# Mutating a minibinder against chorismate mutase AroH

The target was chorismate mutase AroH.

Target sequence: MVRGIRGAITVEEDTPEAIHQATRELLLKMLEANGIQSHEELAAIIFTVTEDLCSAFPAEAARQIGMHRVPLLSAREVPVPGSLPRVIRVLALWNADVPQEAVKHVYLREAVRLRPDLESAQ

Starting minibinder sequence: NIYENNVRYLREDIAALQQRLARRRAAIAAGVPPQDGADAQQGQQEQGEPGQPTPDQAKRTAATERIIARLKEELEEYTRKDEAVRAQ

This is the structural model for those sequences.
Amino acid sequence: MVRGIRGAITVEEDTPEAIHQATRELLLKMLEANGIQSHEELAAIIFTVTEDLCSAFPAEAARQIGMHRVPLLSAREVPVPGSLPRVIRVLALWNADVPQEAVKHVYLREAVRLRPDLESAQ
Amino acid sequence: NIYENNVRYLREDIAALQQRLARRRAAIAAGVPPQDGADAQQGQQEQGEPGQPTPDQAKRTAATERIIARLKEELEEYTRKDEAVRAQ
């Protein structure tokens, strides 16, 4: 059984250190919120970055916290005018036998503005 | 433990940002444009008098200082988490 975990965080500046730290913080909070004890529970992680973040790959942060066997993909986020700037978004694919309603999605810093009404959304 | 790796990288990130900030301050003191990574591209930067940062240089310095402060707070949080795991 596979469940998707969503995450998002904002970054204050386009530097490798800021991008990597923000991504590590988001990933660790996503693991904690869902009780994930082993990186082997993750089938894959997809990252998107907004156009104003280009100094580093967020996927490197996953390797920094030990996700060496998890497939990783970094991509450019859809550049909708007026959207929140300097955002890293994460979709983690989790091998778990939990109800969809039990999955905890994580939105940090200014990315809390991206939090959907999960009860009304599919 | 995944907290231990984050503690190590937080220390490295703080050190890298502090070094970047020190190089920026030395360039400002000498009256030359800073060369500090992704921000080092030649552009429409005004060169200030020695010891006189431009408004843009002052903003960038303040932003870097805020990031360092945030990373130090994160370092404290994850150090506590690492210690808590080791105590179990």

Every structure and every effect on binding described here was computed, not measured.

## L17I

With L17I, the binder was predicted to bind better. Leu17, in its first helix, had rested against the target's Glu17, and isoleucine did the same. In the third helix, the binder's Arg70 gained a hydrogen bond to target Gln21 and stopped packing against target Arg109. Isoleucine branches closer to the backbone and may have fitted more snugly, but the contacts gave no clear explanation. The mutation was carried forward.

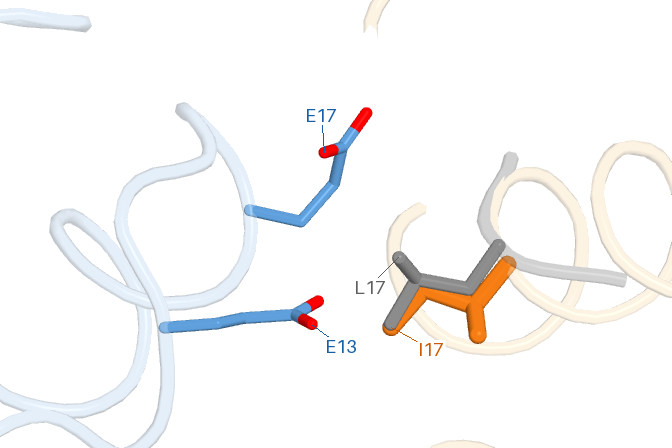
L17I beside target Glu13 and Glu17, with the old side chain in gray, the new one in orange and the target's residues in blue. Dashes in these pictures mark polar contacts in a single prediction; the description keeps to bonds found in a majority of the models.

## E74D

E74D, when placed in the best design so far, left predicted binding about where it was. The binder's Glu74, in the third helix, sat near another negative charge, the target's Glu25. The shorter aspartate added a hydrogen bond to target Gln21 but stayed close to Glu25, so any repulsion probably remained. The mutant was set aside.

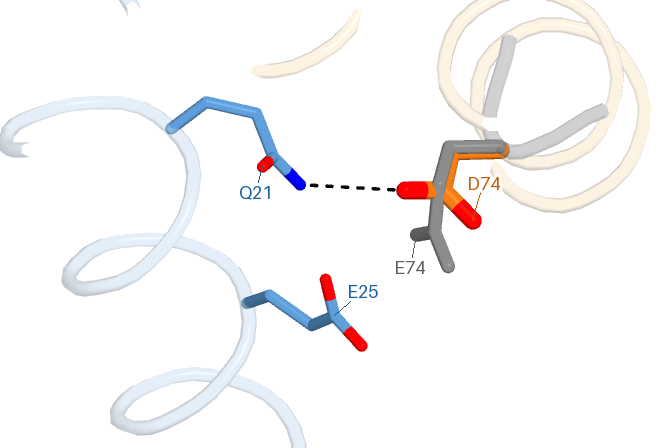
E74D with target Gln21 and Glu25.

## A16K+R70H

The binding prediction for A16K+R70H was essentially no change. In the first helix, Lys16 lay against target Glu17 as alanine had, without forming a salt bridge. The binder's Arg70 had made salt bridges to target Glu12 and Glu25 and a hydrogen bond to Gln21. Histidine traded these for hydrogen bonds to target Glu25 and Arg109. Removing a positive charge near Arg109 may have offset the lost bridges. Neither mutation was kept.

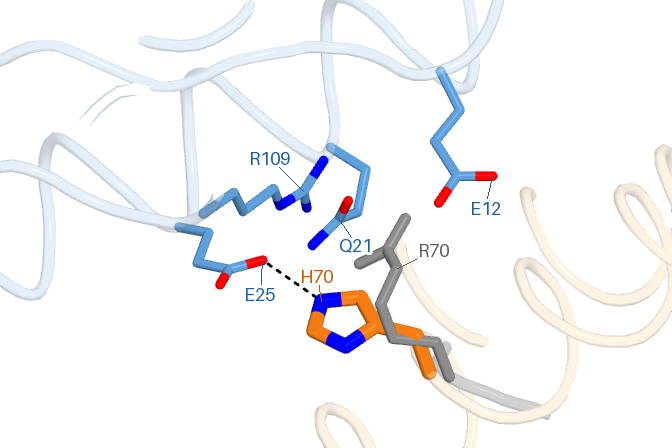
R70H among target Glu12, Gln21, Glu25 and Arg109.

## N6Y+I67F

Under N6Y+I67F, predicted affinity fell sharply. In the binder's first helix, Asn6 had hydrogen-bonded to target Arg24 and touched Leu28, while Ile67 in the third helix had leaned on target Glu12 and Glu13. The mutant could not be placed reliably, leaving its contacts unknown. One of the new rings may have been too bulky, but this pair alone could not show which. Both were dropped.

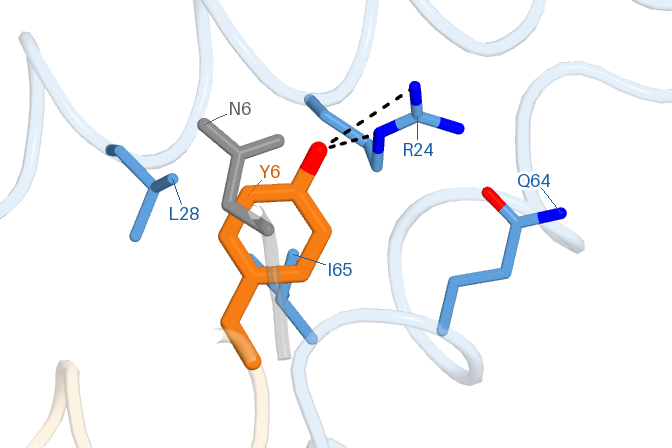
N6Y with target Arg24, Leu28, Gln64 and Ile65.

## Y3E+E77Y+Y78I+K81Y

Taking on Y3E+E77Y+Y78I+K81Y brought a large predicted loss of binding. The binder's Tyr3 had hydrogen-bonded to target Glu32. Along its third helix, Glu77 and Lys81 had formed salt bridges with target Lys29 and Glu32, respectively, and Tyr78 had covered target Leu28.

No dependable arrangement emerged for the mutant, which was discarded. Removing both bridges and putting an acid near Glu32 plausibly spoiled the charge pairing, though no single mutation could be blamed.

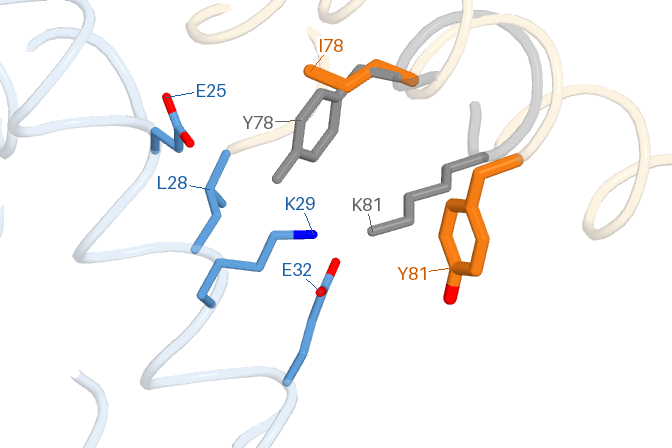
Y78I+K81Y laid onto the earlier design's pose, with target Glu25, Leu28, Lys29 and Glu32.

## R70Y+E74D

R70Y+E74D, introduced into the best design so far, made modelled binding much worse. Tyrosine could not reproduce the salt bridges from the binder's Arg70 to target Glu12 and Glu25, and the mutant's position on the target was uncertain. Since E74D alone had been harmless, suspicion fell on the bulky tyrosine or on the combination. The pair was not kept.

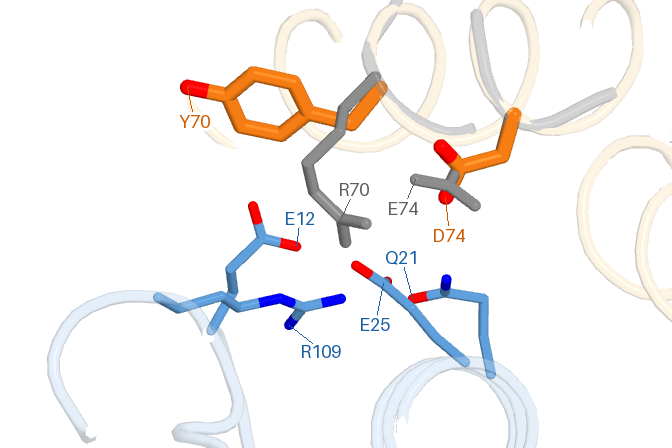
R70Y+E74D laid onto the earlier design's pose, with target Glu12, Gln21, Glu25 and Arg109.

## N6E

For N6E, the computed verdict was no real change in binding. Glutamate replaced the hydrogen bond between binder Asn6 and target Arg24 with a salt bridge and still touched target Leu28. The binder's Ile2, however, lost its contact with Leu28, perhaps cancelling any benefit. Asn6 stayed.

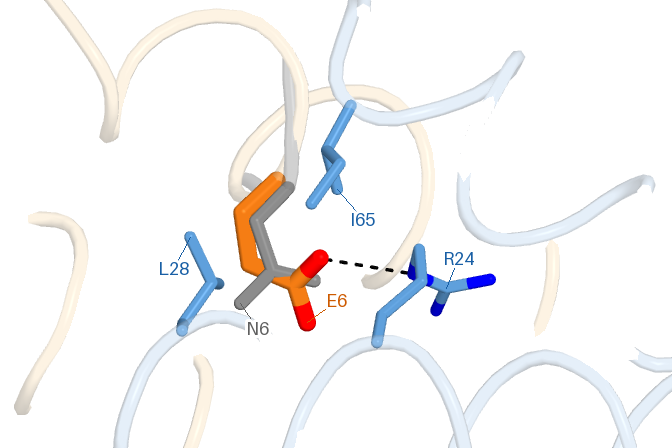
N6E beside target Arg24, Leu28 and Ile65.

## N5R+I67F

Under N5R+I67F, predicted affinity moved upward. Asn5, in the binder's first helix, had touched only target Ile65. The longer arginine also reached target Gly66 and hydrogen-bonded to the backbone of Arg63 and Gln64, near a helix end where exposed carbonyls tend to welcome such donors. The binder's Phe67 kept the contact with target Glu12 and exchanged Glu13 for Ala18, a small nonpolar partner for its ring.

Either mutation could have driven the gain, and both were carried forward. With Phe67 accommodated here, N6Y became the likelier cause of the earlier N6Y+I67F loss.

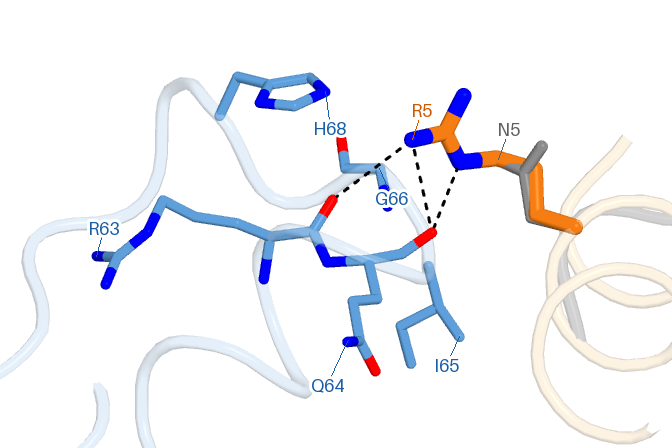
N5R with target Arg63, Gln64, Ile65, Gly66 and His68.

## E74D alongside Arg5 and Phe67

When the updated binder took on E74D, the expected result was no change in binding. Its Glu74 now hydrogen-bonded to target Gln21 already. Aspartate preserved that bond and stopped packing against target Glu25, but the two negative charges remained neighbors. Glu74 was retained.

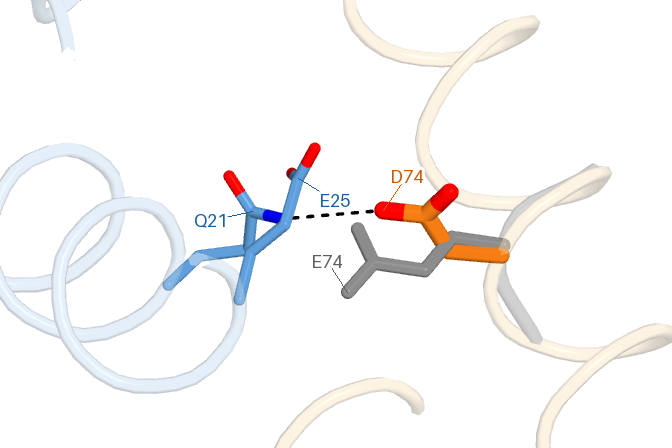
E74D next to target Gln21 and Glu25.

## R70D

Placed in the best design so far, R70D left computed binding roughly unchanged. In this background the binder's Arg70 had paired with target Glu25 while sitting near the positive target Arg109. Aspartate made no lasting contact at all, suggesting that arginine's attraction and repulsion had nearly balanced. The mutation was not adopted.

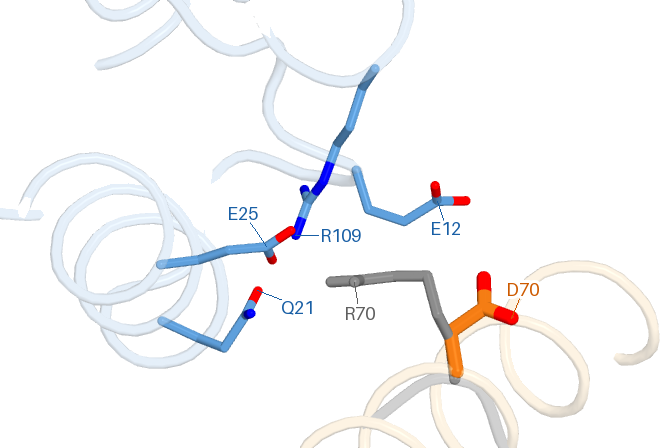
R70D with target Glu12, Gln21, Glu25 and Arg109.

## N6G+Y9W+L71T+E74T

The prediction for N6G+Y9W+L71T+E74T was a loss of binding. In the binder's first helix, Gly6 gave up the contacts with target Arg24 and Leu28. Trp9 kept tyrosine's packing against target Arg24 and Gln64 and added Ile65, while the binder's Arg5 slipped off Ile65 and Gly66. In the third helix, Thr71 added a hydrogen bond to target Gln21, but Thr74 only grazed Gln21 and Glu25.

Lost packing and glycine's tendency to loosen helices may both have contributed. The mutant was rejected.

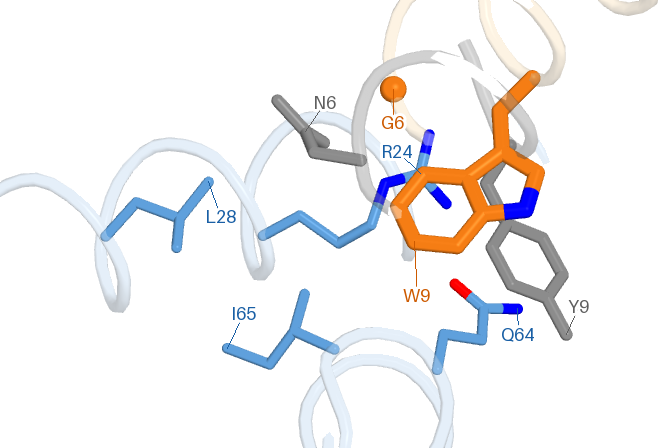
N6G+Y9W with target Arg24, Leu28, Gln64 and Ile65.

## Y9H

With Y9H, the binder was expected to bind about as well as before. Histidine lay against target Arg24 and Gln64 just as tyrosine had, suggesting that a smaller flat ring could do the same job. Tyr9 stayed in place.

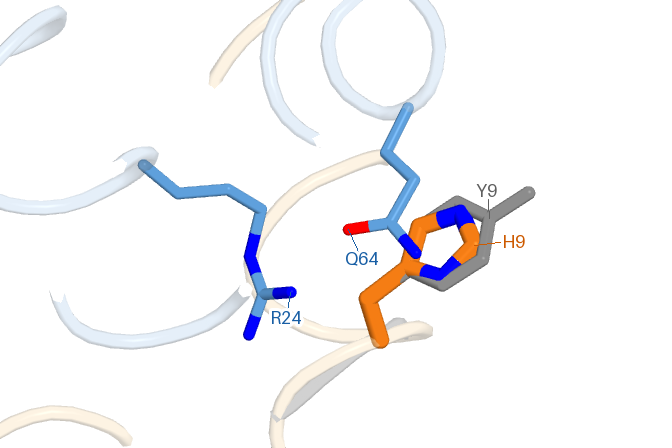
Y9H beside target Arg24 and Gln64.

## R20A

R20A, made in the best design so far, greatly weakened predicted binding. Arg20, in the binder's first helix, had formed salt bridges to target Glu13 and Glu17 and rested on Thr15. Alanine had neither the charge nor the reach, and no trustworthy complex emerged. This lone change pointed to Arg20 as an anchor on that acidic patch, and the arginine was retained.

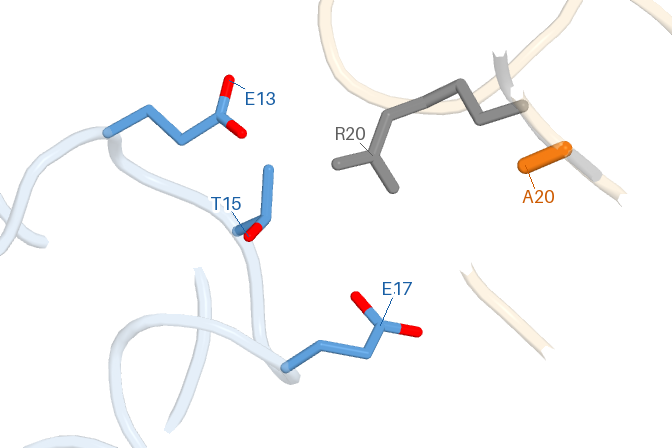
R20A with target Glu13, Thr15 and Glu17.

## Y9I+R70S+E74Q+K81T

The computed outcome for Y9I+R70S+E74Q+K81T was a large loss of binding. The binder's Ile9 still met target Arg24 and Gln64, and Gln74 hydrogen-bonded to target Glu25. But Ser70 and Thr81 gave up the salt bridges to target Glu25 and Glu32, and binder Glu77 lost its bridge to target Lys29.

Because Arg70 had been dispensable on its own, the broken pairs at positions 77 and 81 or the missing ring at 9 seemed likelier causes. None of the mutations was kept.

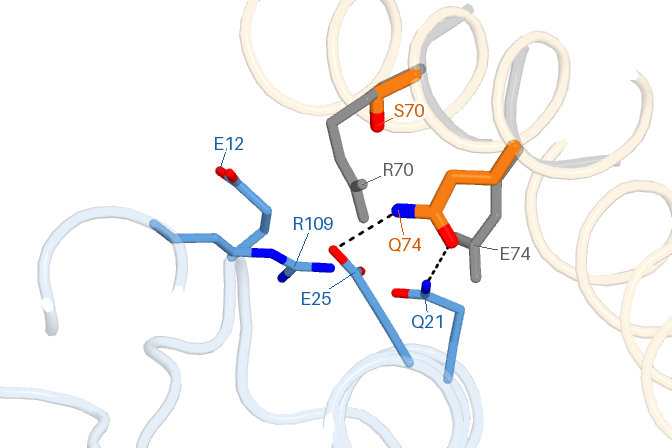
R70S+E74Q among target Glu12, Gln21, Glu25 and Arg109.

## Y3F+Y9G+A16S+Y78A

Under Y3F+Y9G+A16S+Y78A, modelled affinity dropped steeply. The binder's Phe3 lost what had become a faint contact with target Glu32, Gly9 only brushed target Arg24, and Ala78 no longer reached target Leu28. Ser16 gained a hydrogen bond to target Glu17. Stripping away the rings at 9 and 78 probably cost more than that bond returned, although the effects were not separated. The mutant was discarded.

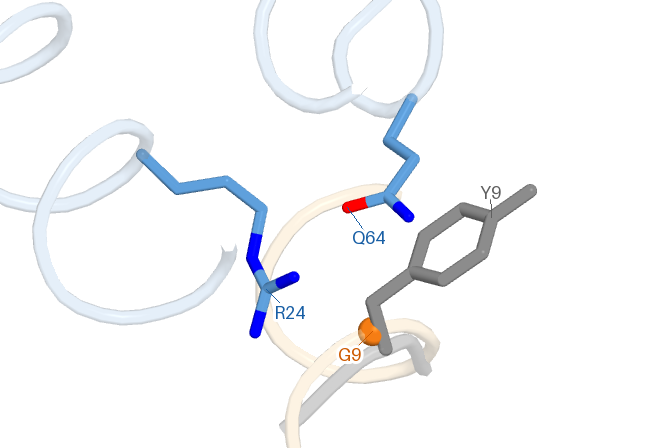
Y9G with target Arg24 and Gln64.

## N6M+A16I+E74D+R86Q

Adding N6M+A16I+E74D+R86Q gave a predicted improvement in binding. The binder's Met6 lost asparagine's hydrogen bond but lay against both target Arg24 and Leu28, and binder Tyr3 also settled onto Leu28. Ile16 offered target Glu17 a larger side chain than alanine had. Asp74 lacked glutamate's hydrogen bond to target Gln21, and position 86, late in the third helix, made no steady contact before or after.

Better nonpolar packing along the first helix was a plausible explanation, though no mutation could take sole credit. All were kept.

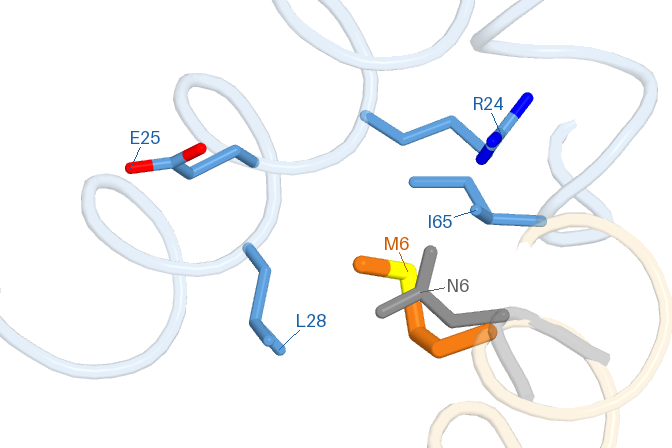
N6M with target Arg24, Glu25, Leu28 and Ile65.

## The final design

The best design overall carried N5R+N6M+A16I+L17I+I67F+E74D+R86Q. It was predicted to bind far better than the starting minibinder, with a confidently modelled interface.

Final sequence: NIYERMVRYLREDIAIIQQRLARRRAAIAAGVPPQDGADAQQGQQEQGEPGQPTPDQAKRTAATERFIARLKEDLEEYTRKDEAVQAQ

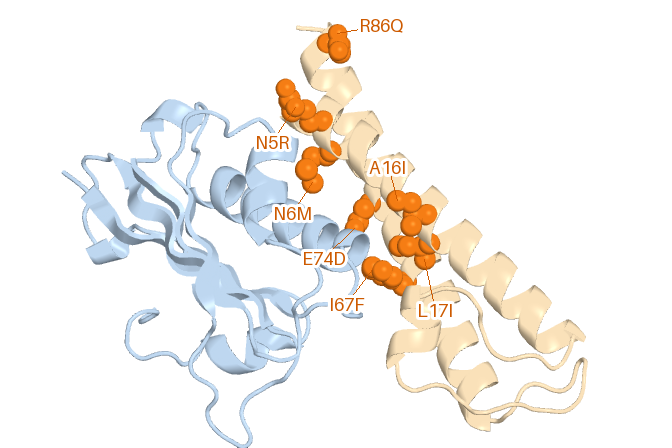
The whole final complex, with the target in pale blue, the binder in pale orange and the side chains that differ from the start as orange spheres.

## What AroH wants from a binder

On the binder's first helix, the predictions most clearly favored a long, positive Arg20 facing target Glu13 and Glu17, and isoleucine over leucine at 17. From combined mutations, they also favored Arg5 reaching the target backbone at Gln64, a flexible nonpolar Met6 against target Arg24 and Leu28, and Ile16 against target Glu17. Tyrosine and histidine both served at 9. The binder's Asp13 paired with target Arg24 but was never varied.

On the third helix, the favored design placed Phe67 on target Ala18, Leu71 on target Gln21 and Tyr78 on target Leu28, with Glu77 and Lys81 complementing the target's Lys29 and Glu32. Position 70 tolerated histidine or aspartate, and 74 took either acid.

The predictions argued most directly against removing Arg20. Less certainly, because the mutations came in groups, they disfavored tyrosine at 6 or 70, glycine at 6 or 9, shrinking Tyr78 and breaking the salt bridges at 77 and 81.